# Antibody substitutions against a DUF6455 protein

How can an antibody cover exposed hydrophobic side chains while accommodating the charges around them? This largely helical site on a DUF6455 domain-containing protein from Stappiaceae mixes tryptophan and leucines with several arginines.

Target: MSWMDRLNERAELMGRMMSAIGAVNKPNAGFSGANDLRVAATRCLSCGHTKQCREWLDAHPEGAAHAPAICPNANLFKEWTRYG

Starting antibody Fv: VH: QVQLVQSGAEVKKPGASVKVSCKGSGYTFEEYYIHWVRQAPGQRLEWIGEIDPGEGETKYNQKFKGRVTLTVDISASTAYMELSSLRSEDTAVYYCARYDFDGESLNPIWGQGTLVTVSS VL: DVVMTQSPLSLPVTPGEPASISCRSSQSLVTNLGADLLNWYLQKPGQSPQLLIYGASLRASGVPDRFSGSGSGTDFTLKISRVEAEDVGVYYCMQNLHDTNTFGQGTKVEIK

Predicted starting complex, target first:
């Protein structure tokens, strides 16, 4: 059961980060796009910065132009933003 | 450079305790989980547990629950693994590890290992 | 605990040839986010473990592209497209989805 709590926390943080930076342009449909999302999720599930991630998100309730540098998905999410 | 340096080899009697240290350098210690893994001679790797140094939160392999305690001293940038009620099957090399990303690729850093020998 | 089963347990290889190692998990490792939390490690003689693959298929930092991982759910494979002398050692799969991380038995790769 605690591993489900970890999955839920990481899914929440990933979703909050995408929303905060406007990563609303989904990757291409099909295998390439599904693979990119799986890569992003794998990075979040492997990330050791969940405390810093949460603190950054709490400090940016109105959003930000870019993910913080500590986010391993910063470049990938940039490709999904409306402006990037 | 990021490093994890562990304490030296230990020889213990059954029933004793051992405390292995793992000193981190070259990074902000409290920002990264420390994992502990051991390997008995000729055996597979075995995960012991992990600790969040910033919050002190721990998770343990249920096999060791009640015998293992993971702690940190943030001011010394050092993590500790204490194993009590030692048995001969606890003879192993004990490793600490820290995981982080180098850009987009995961870049784990391991300690050099600490041999703990439990002999009667 | 989740049992990880590797095959083969011993793999003699000729340099330059491909090699393949299988890992089976007693429980599914796929997450609702699509990630499979399966890692591959190499432990060279006398050394600490080295992460090769995480998330079933992502290479760790500094790992050459001759190493690749595949599979999903319960069945996973590590492939070495061309084995080099420096690739000898024991390869372990490990799951880090469930509460207790668990390793496979190891596959000893050695030059024949």
């Amino acid at each position: 059961m605690s591993w489900m709590d970890r999955l839920n926390e990481r899914a929440e943080l990933m979703g909050r980060m995408m929303s905060a930076i406007g990563a609303v342009n989904k990757p291409n449909a099909g295998f390439s796009g599904a693979n990119d999302l799986r890569v992003a999720a794998t990075r979040c599930l492997s990330c050791g910065h969940t405390k810093q991630c949460r603190e950054w998100l709490d400090a940016h309730p109105e959003g930000a132009a870019h993910a913080p540098a500590i986010c391993p998905n910063a470049n990938l999410f940039k490709e999904w933003t409306r402006y990037g | 450079q990021v490093q994890l340096v562990q304490s030296g080899a230990e020889v213990k009697k059954p029933g004793a305790s051992v405390k292995v240290s793992c000193k981190g350098s070259g990074y902000t210690f409290e920002e990264y989980y420390i994992h502990w893994v051991r390997q008995a001679p000729g055996q597979r790797l075995e995960w012991i547990g992990e600790i969040d140094p910033g919050e002190g939160e721990t998770k343990y392999n249920q096999k060791f629950k009640g015998r293992v305690t993971l702690t940190v001293d943030i001011s010394a940038s050092t993590a500790y693994m204490e194993l009590s009620s030692l048995r001969s099957e606890d003879t192993a090399v004990y490793y600490c590890a820290r995981y982080d990303f180098d850009g987009e690729s995961l870049n784990p850093i391991w300690g050099q290992g600490t041999l703990v020998t439990v002999s009667s | 605990d989740v049992v990880m089963t590797q095959s083969p347990l011993s793999l003699p290889v000729t340099p330059g040839e491909p090699a393949s190692i299988s890992c089976r998990s007693s429980q599914s490792l796929v997450t609702n986010l699509g990630a499979d939390l399966l890692n591959w490690y190499l432990q060279k003689p006398g050394q600490s473990p080295q992460l090769l693959i995480y998330g079933a298929s992502l290479r760790a930092s500094g790992v050459p592209d001759r190493f690749s991982g595949s599979g999903s759910g319960t069945d996973f494979t590590l492939k070495i497209s061309r084995v080099e002398a420096e690739d000898v050692g024991v390869y372990y799969c490990m799951q880090n989805l469930h509460d207790t991380n668990t390793f496979g038995q190891g596959t000893k790769v050695e030059i024949k």

All structures and effects on binding are computational calls from a structure prediction model, not measurements. Numbering runs sequentially along each chain, and heavy and light denote the antibody's chains. Each variant is compared with the parent, the best design so far.

## Heavy Asp100 to Lys, light Gly34 to Gln

What follows a charge reversal in CDR-H3 and an added side chain in CDR-L1?

Result: The variant ranks far lower, with no reliable pose. In the parent, heavy Asp100 hydrogen-bonds to target His49, and light Gly34 grazes target Arg38. Lysine may break that bond, or glutamine may crowd the arginine.

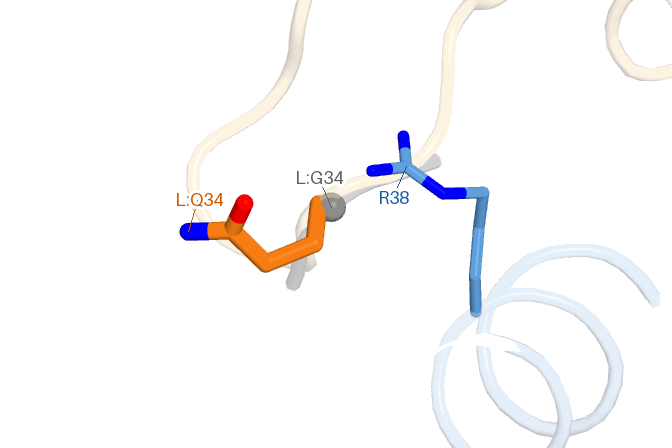
Light Gly34 to Gln beside target Arg38, with the old side chain gray, the new orange and target residues blue. Here and below, any dashes link polar atoms that lie close in one sampled model; the description keeps to bonds found in a majority of the models.

## Heavy Asp100 to Ser, heavy Glu104 to Arg

How does CDR-H3 fare without these two acids?

Result: It ranks far worse, and the complex cannot be modelled confidently. The parent's heavy Glu104 forms a salt bridge with target Arg43, which arginine would probably repel. Serine may also weaken the bond to target His49.

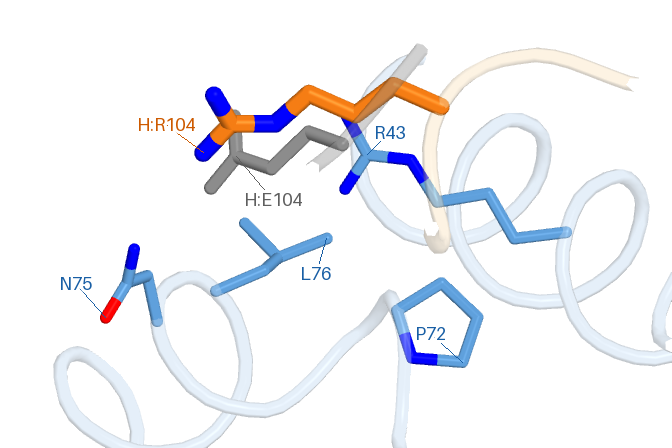
Heavy Glu104 to Arg, overlaid on the parent's pose near target Arg43 and Asn75.

## Light His98 to Tyr

Does the type of ring matter here in CDR-L3?

Result: Tyrosine is expected to enhance affinity and is carried forward. Both rings lie against target Trp3, but the larger one may cover its indole better. Elsewhere, heavy Glu104 gains a hydrogen bond to target Asn75.

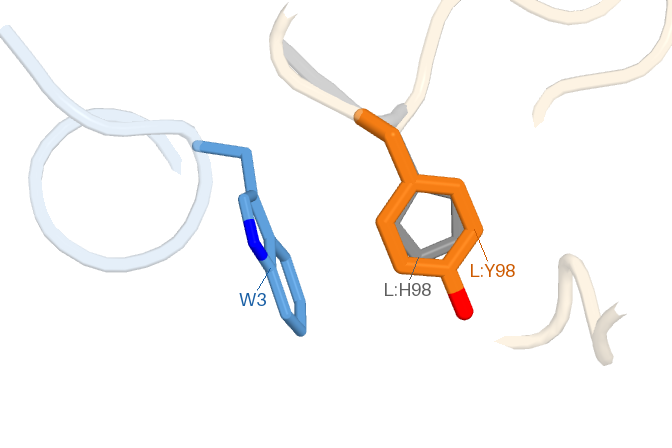
Light His98 to Tyr beside target Trp3.

## Light Gly55 to Leu, light Asp99 to Tyr

What does extra bulk do in CDR-L2 and CDR-L3?

Result: The pair ranks far lower, leaving the pose uncertain. Light Gly55 skims target Arg38 and Thr42 in the parent, so leucine may lack room. Tyrosine may forfeit the hydrogen bond from light Asp99 to the backbone of target Trp3.

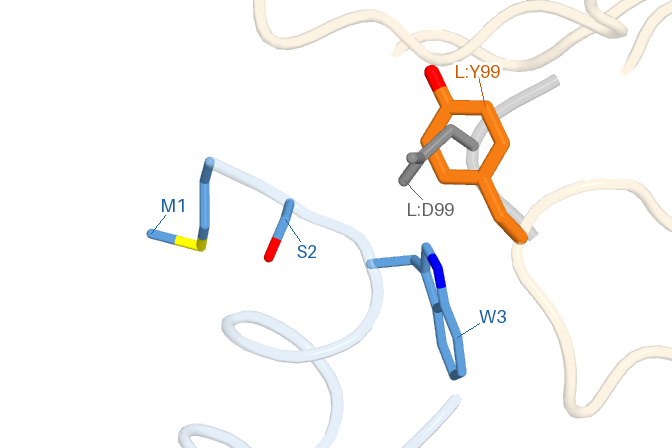
Light Asp99 to Tyr with target Met1, Ser2 and Trp3.

## Heavy Glu104 to Trp, light Ala35 to Asp

What if CDR-H3 loses an acid and CDR-L1 gains one?

Result: This is expected to reduce affinity sharply, and no dependable pose emerges. Tryptophan cannot form the salt bridge with target Arg43. Aspartate may bury a charge where light Ala35 rests against target Ala41 and Thr42.

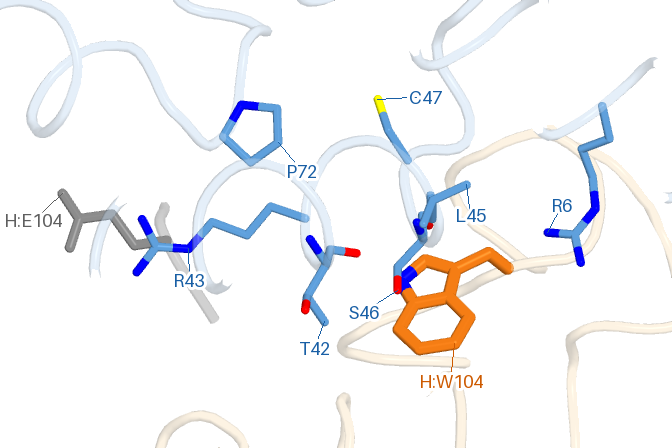
Heavy Glu104 to Trp, overlaid on the parent's pose near target Arg43, Ser46 and Pro72.

## Light Asp99 to Asn

How does a neutral amide compare with this CDR-L3 acid?

Result: Asparagine ranks lower. It keeps the hydrogen bond to the backbone of target Trp3 but stops packing against that residue. Because the shapes are similar, the charge probably helps, perhaps by strengthening the bond.

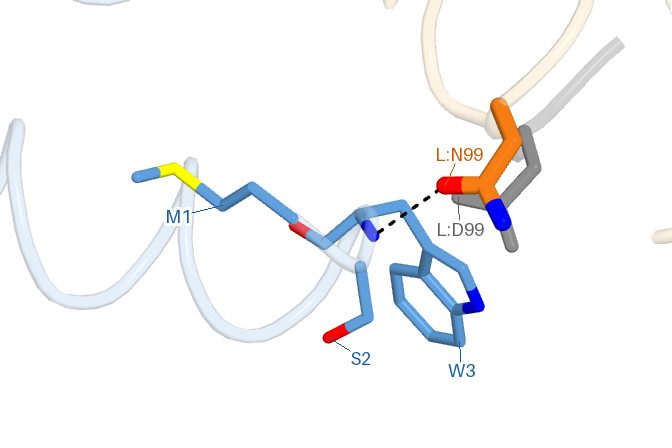
Light Asp99 to Asn with target Met1, Ser2 and Trp3.

## Light Gly55 to Ala, light Asn96 to Asp

What do one methyl in CDR-L2 and one charge in CDR-L3 change?

Result: The variant ranks far worse and cannot be placed reliably. The methyl may crowd target Thr42. Light Asn96 has a backbone hydrogen bond with target Arg6, a contact that does not explain why an acid would hurt.

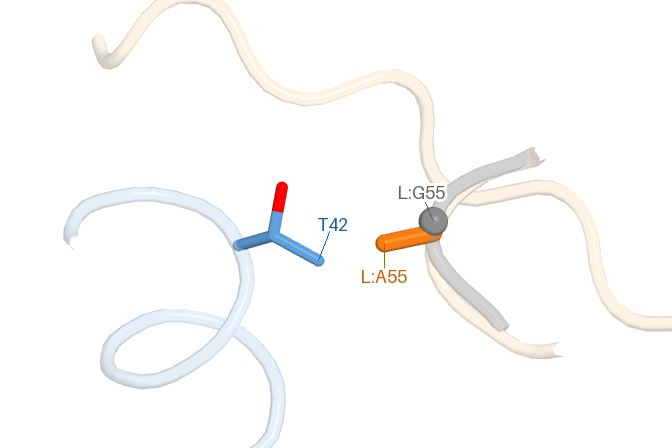
Light Gly55 to Ala, overlaid on the parent's pose beside target Thr42.

## Heavy Glu104 to Ala, light Leu97 to Gln

What happens when CDR-H3 becomes less polar and CDR-L3 more so?

Result: The design ranks far lower, without a trustworthy pose. Alanine cannot make glutamate's side-chain bonds to target Arg43 and Asn75. Glutamine probably suits target Trp3 and Leu7 less well than the leucine that covers them.

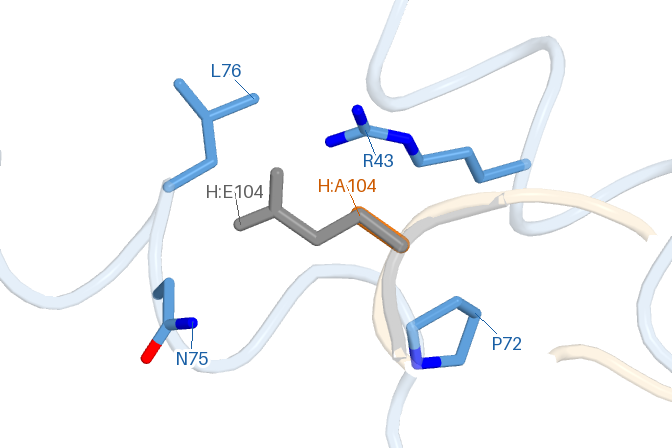
Heavy Glu104 to Ala near target Arg43 and Asn75.

## Light Gly55 to Lys, light Leu97 to Ile

How does a CDR-L2 lysine combine with altered branching in CDR-L3?

Result: Together they rank far worse, with the pose unresolved. Lysine would bring bulk and positive charge near target Arg38. Isoleucine branches closer to the backbone and may fit target Trp3 and Leu7 poorly.

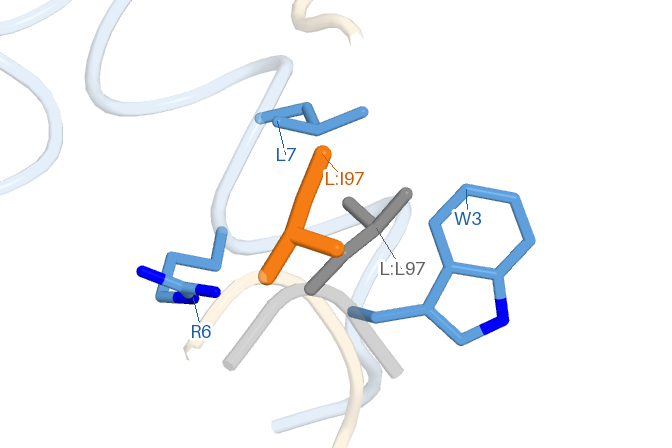
Light Leu97 to Ile, overlaid on the parent's pose with target Trp3, Arg6 and Leu7.

## Heavy Glu55 to Ser, light Tyr98 to Leu

What do smaller side chains do in CDR-H2 and CDR-L3?

Result: They are expected to reduce affinity greatly, and the modelled complex is unreliable. Serine cannot keep the salt bridge to target Lys51, while leucine removes the ring beside target Trp3. Either loss could be responsible.

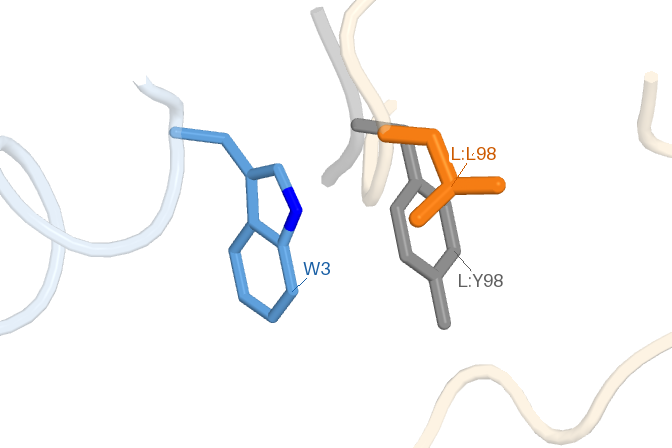
Light Tyr98 to Leu beside target Trp3.

## Heavy Glu31 to Tyr, heavy Tyr33 to Lys

How does a more positive CDR-H1 fare?

Result: It ranks higher and becomes the parent. Heavy Glu31 packs against target Gln52, whereas tyrosine only brushes target His49 and Gln52. Heavy Tyr33 has no steady contact, and its replacement sits near the like-charged target Arg10. Light Tyr54 also loses contact with target Ser46. These changes do not explain the gain.

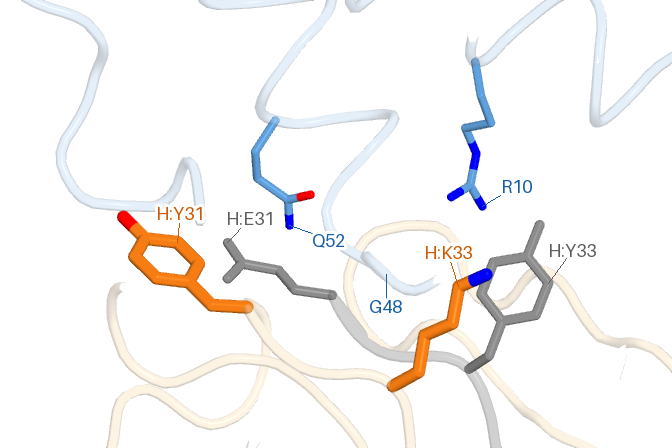
Heavy Glu31 to Tyr and Tyr33 to Lys, with target Arg10, Gly48 and Gln52.

## Heavy Phe101 to Ser

What if a small polar group replaces this CDR-H3 ring?

Result: The substitution ranks worse. Phenylalanine lies against target Arg43, Ser46, Cys47 and Pro72, while serine scarcely reaches target Ile70 and Pro72. The bonds from heavy Glu55 to target Lys51 and heavy Asp100 to target His49 also disappear, suggesting that the ring steadies its surroundings.

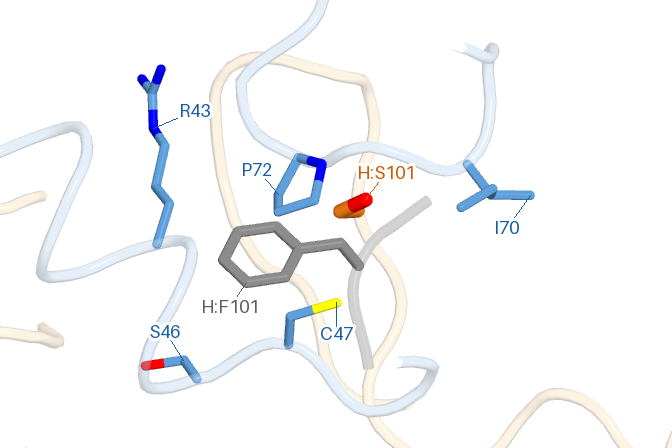
Heavy Phe101 to Ser among target Arg43, Ser46, Cys47, Ile70 and Pro72.

## Heavy Asp100 to Leu, light Leu97 to Val

How does a more hydrophobic CDR-H3 pair with a shorter CDR-L3 side chain?

Result: The combination ranks far lower. Heavy Leu100 touches target Cys47 instead of hydrogen-bonding to target Gly48 and His49. Light Val97 retains target Trp3 and Arg6 but loses target Leu7. New contacts, including those of light Asn32 with target Leu7 and Asn8, apparently cannot compensate.

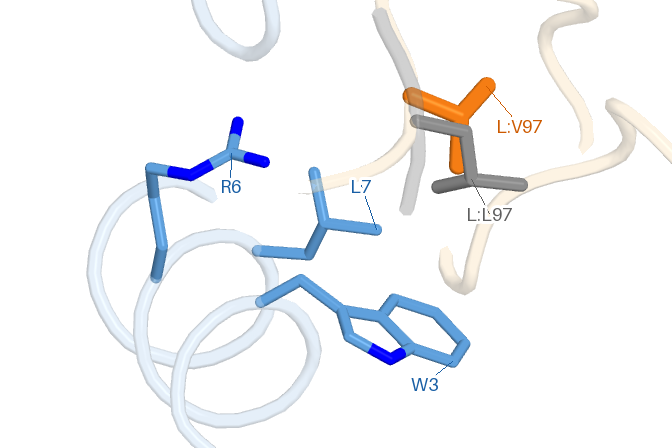
Light Leu97 to Val with target Trp3, Arg6 and Leu7.

## Light Leu37 to His

What does a polar ring do at this CDR-L1 position?

Result: Histidine is expected to reduce affinity sharply, and no convincing pose remains. Light Leu37 meets target Leu45 in the parent. A rigid, polar imidazole probably fits that hydrophobic contact badly.

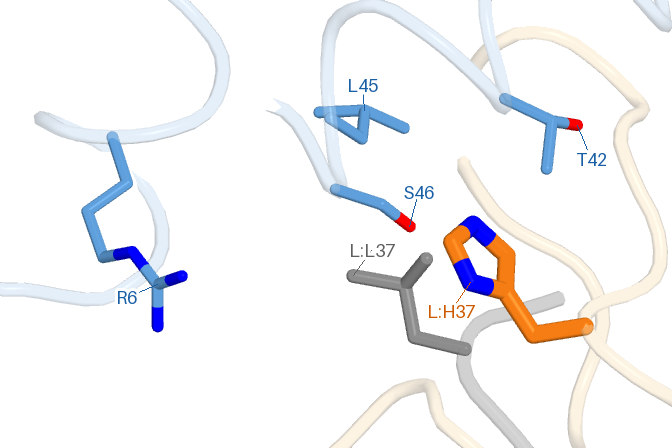
Light Leu37 to His near target Arg6, Thr42, Leu45 and Ser46.

## Heavy Lys59 to Gln, light Asn101 to Trp

What comes of removing a CDR-H2 charge and enlarging a CDR-L3 residue?

Result: The variant ranks better, and both substitutions are kept. Glutamine grazes target Met1 and may relieve lysine's repulsion from target Arg6. Neither residue at light 101 steadily touches the target, though an indirect effect is possible. Among other shifts, heavy Tyr31 gains a hydrogen bond to target Glu55 and heavy Tyr99 meets target Ser46, while the salt bridge to target Lys51 is lost.

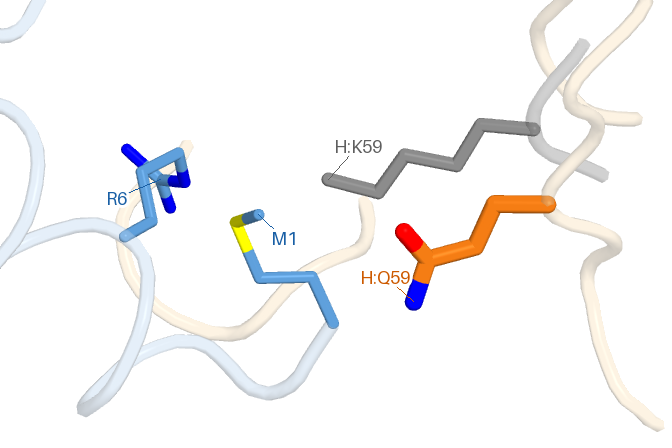
Heavy Lys59 to Gln near target Met1 and Arg6.

## Heavy Asp100 to Glu, light Thr31 to Asp

How do a longer CDR-H3 acid and a new CDR-L1 acid fare?

Result: They rank far worse, with no secure pose. Glutamate may overshoot aspartate's hydrogen bonds to target Gly48 and His49. Light Asp31 would put a charge where threonine contacts the hydrophobic target Leu7 and Leu45.

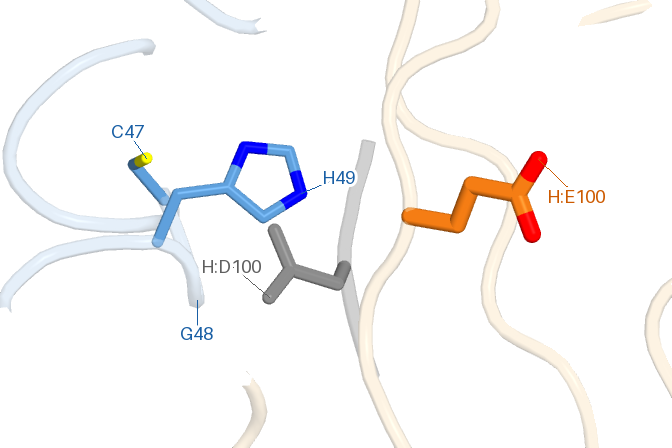
Heavy Asp100 to Glu beside target Cys47, Gly48 and His49.

## Heavy Tyr31 to Asp, light Asn96 to Ser

What do smaller polar residues do in CDR-H1 and CDR-L3?

Result: This pair ranks lower. Aspartate trades tyrosine's packing against target Gln52 and Glu55, and its bond to the latter, for a backbone hydrogen bond with target Gln52. Light Ser96 forms a backbone bond with target Arg6, which asparagine only skims in this parent. Lost contacts with target Ser46 and the backbone of target His49 may also contribute.

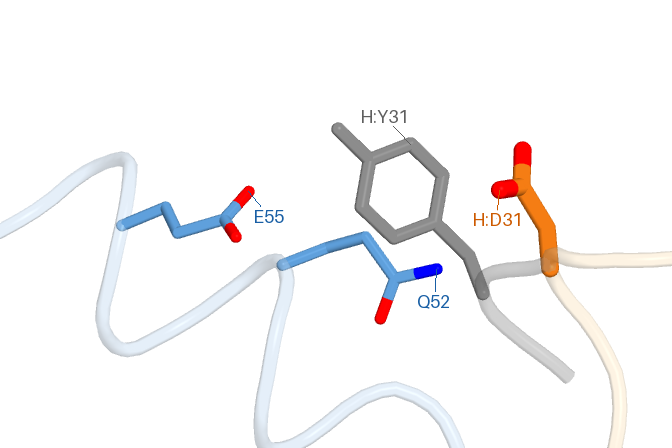
Heavy Tyr31 to Asp with target Gln52 and Glu55.

## The best design and what the target favors

The best design carries light His98 to Tyr and Asn101 to Trp, plus heavy Glu31 to Tyr, Tyr33 to Lys and Lys59 to Gln. It ranks far higher than the start, with a confidently predicted interface.

Final sequence: VH: QVQLVQSGAEVKKPGASVKVSCKGSGYTFEYYKIHWVRQAPGQRLEWIGEIDPGEGETQYNQKFKGRVTLTVDISASTAYMELSSLRSEDTAVYYCARYDFDGESLNPIWGQGTLVTVSS VL: DVVMTQSPLSLPVTPGEPASISCRSSQSLVTNLGADLLNWYLQKPGQSPQLLIYGASLRASGVPDRFSGSGSGTDFTLKISRVEAEDVGVYYCMQNLYDTWTFGQGTKVEIK

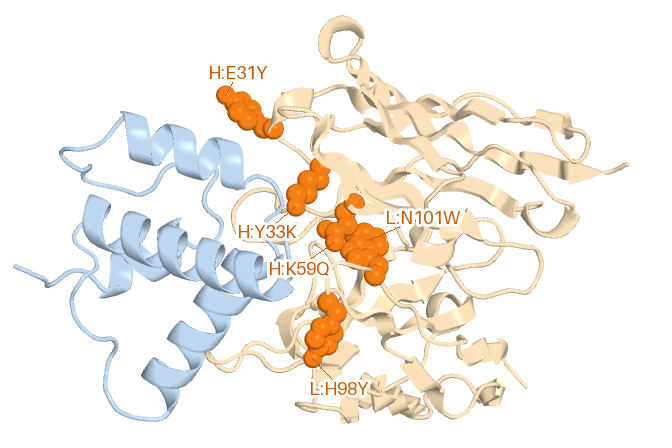
The final complex, with the target pale blue, the antibody pale orange and side chains differing from the start as orange spheres.

Single substitutions give the clearest guidance. The predictions favor light Tyr98 and Asp99 as ring and hydrogen-bond acceptor at target Trp3, hydrophobic light Leu37 against target Leu45, and aromatic heavy Phe101 by target Cys47 and Pro72.

Paired substitutions are less conclusive. They favor a short acid at heavy 100 for target Gly48 and His49, leucine at light 97, glycine at light 55, tyrosine at heavy 31 and neutral glutamine at heavy 59. They also favor keeping heavy Glu104, although it is not among the final design's steady contacts.

The predictions argue against adding acids at light 31 and 35, where the antibody meets the target's nonpolar side chains, and against enlarging light 55. Even on this arginine-rich site, negative charge appears to help only where it has a well-placed partner.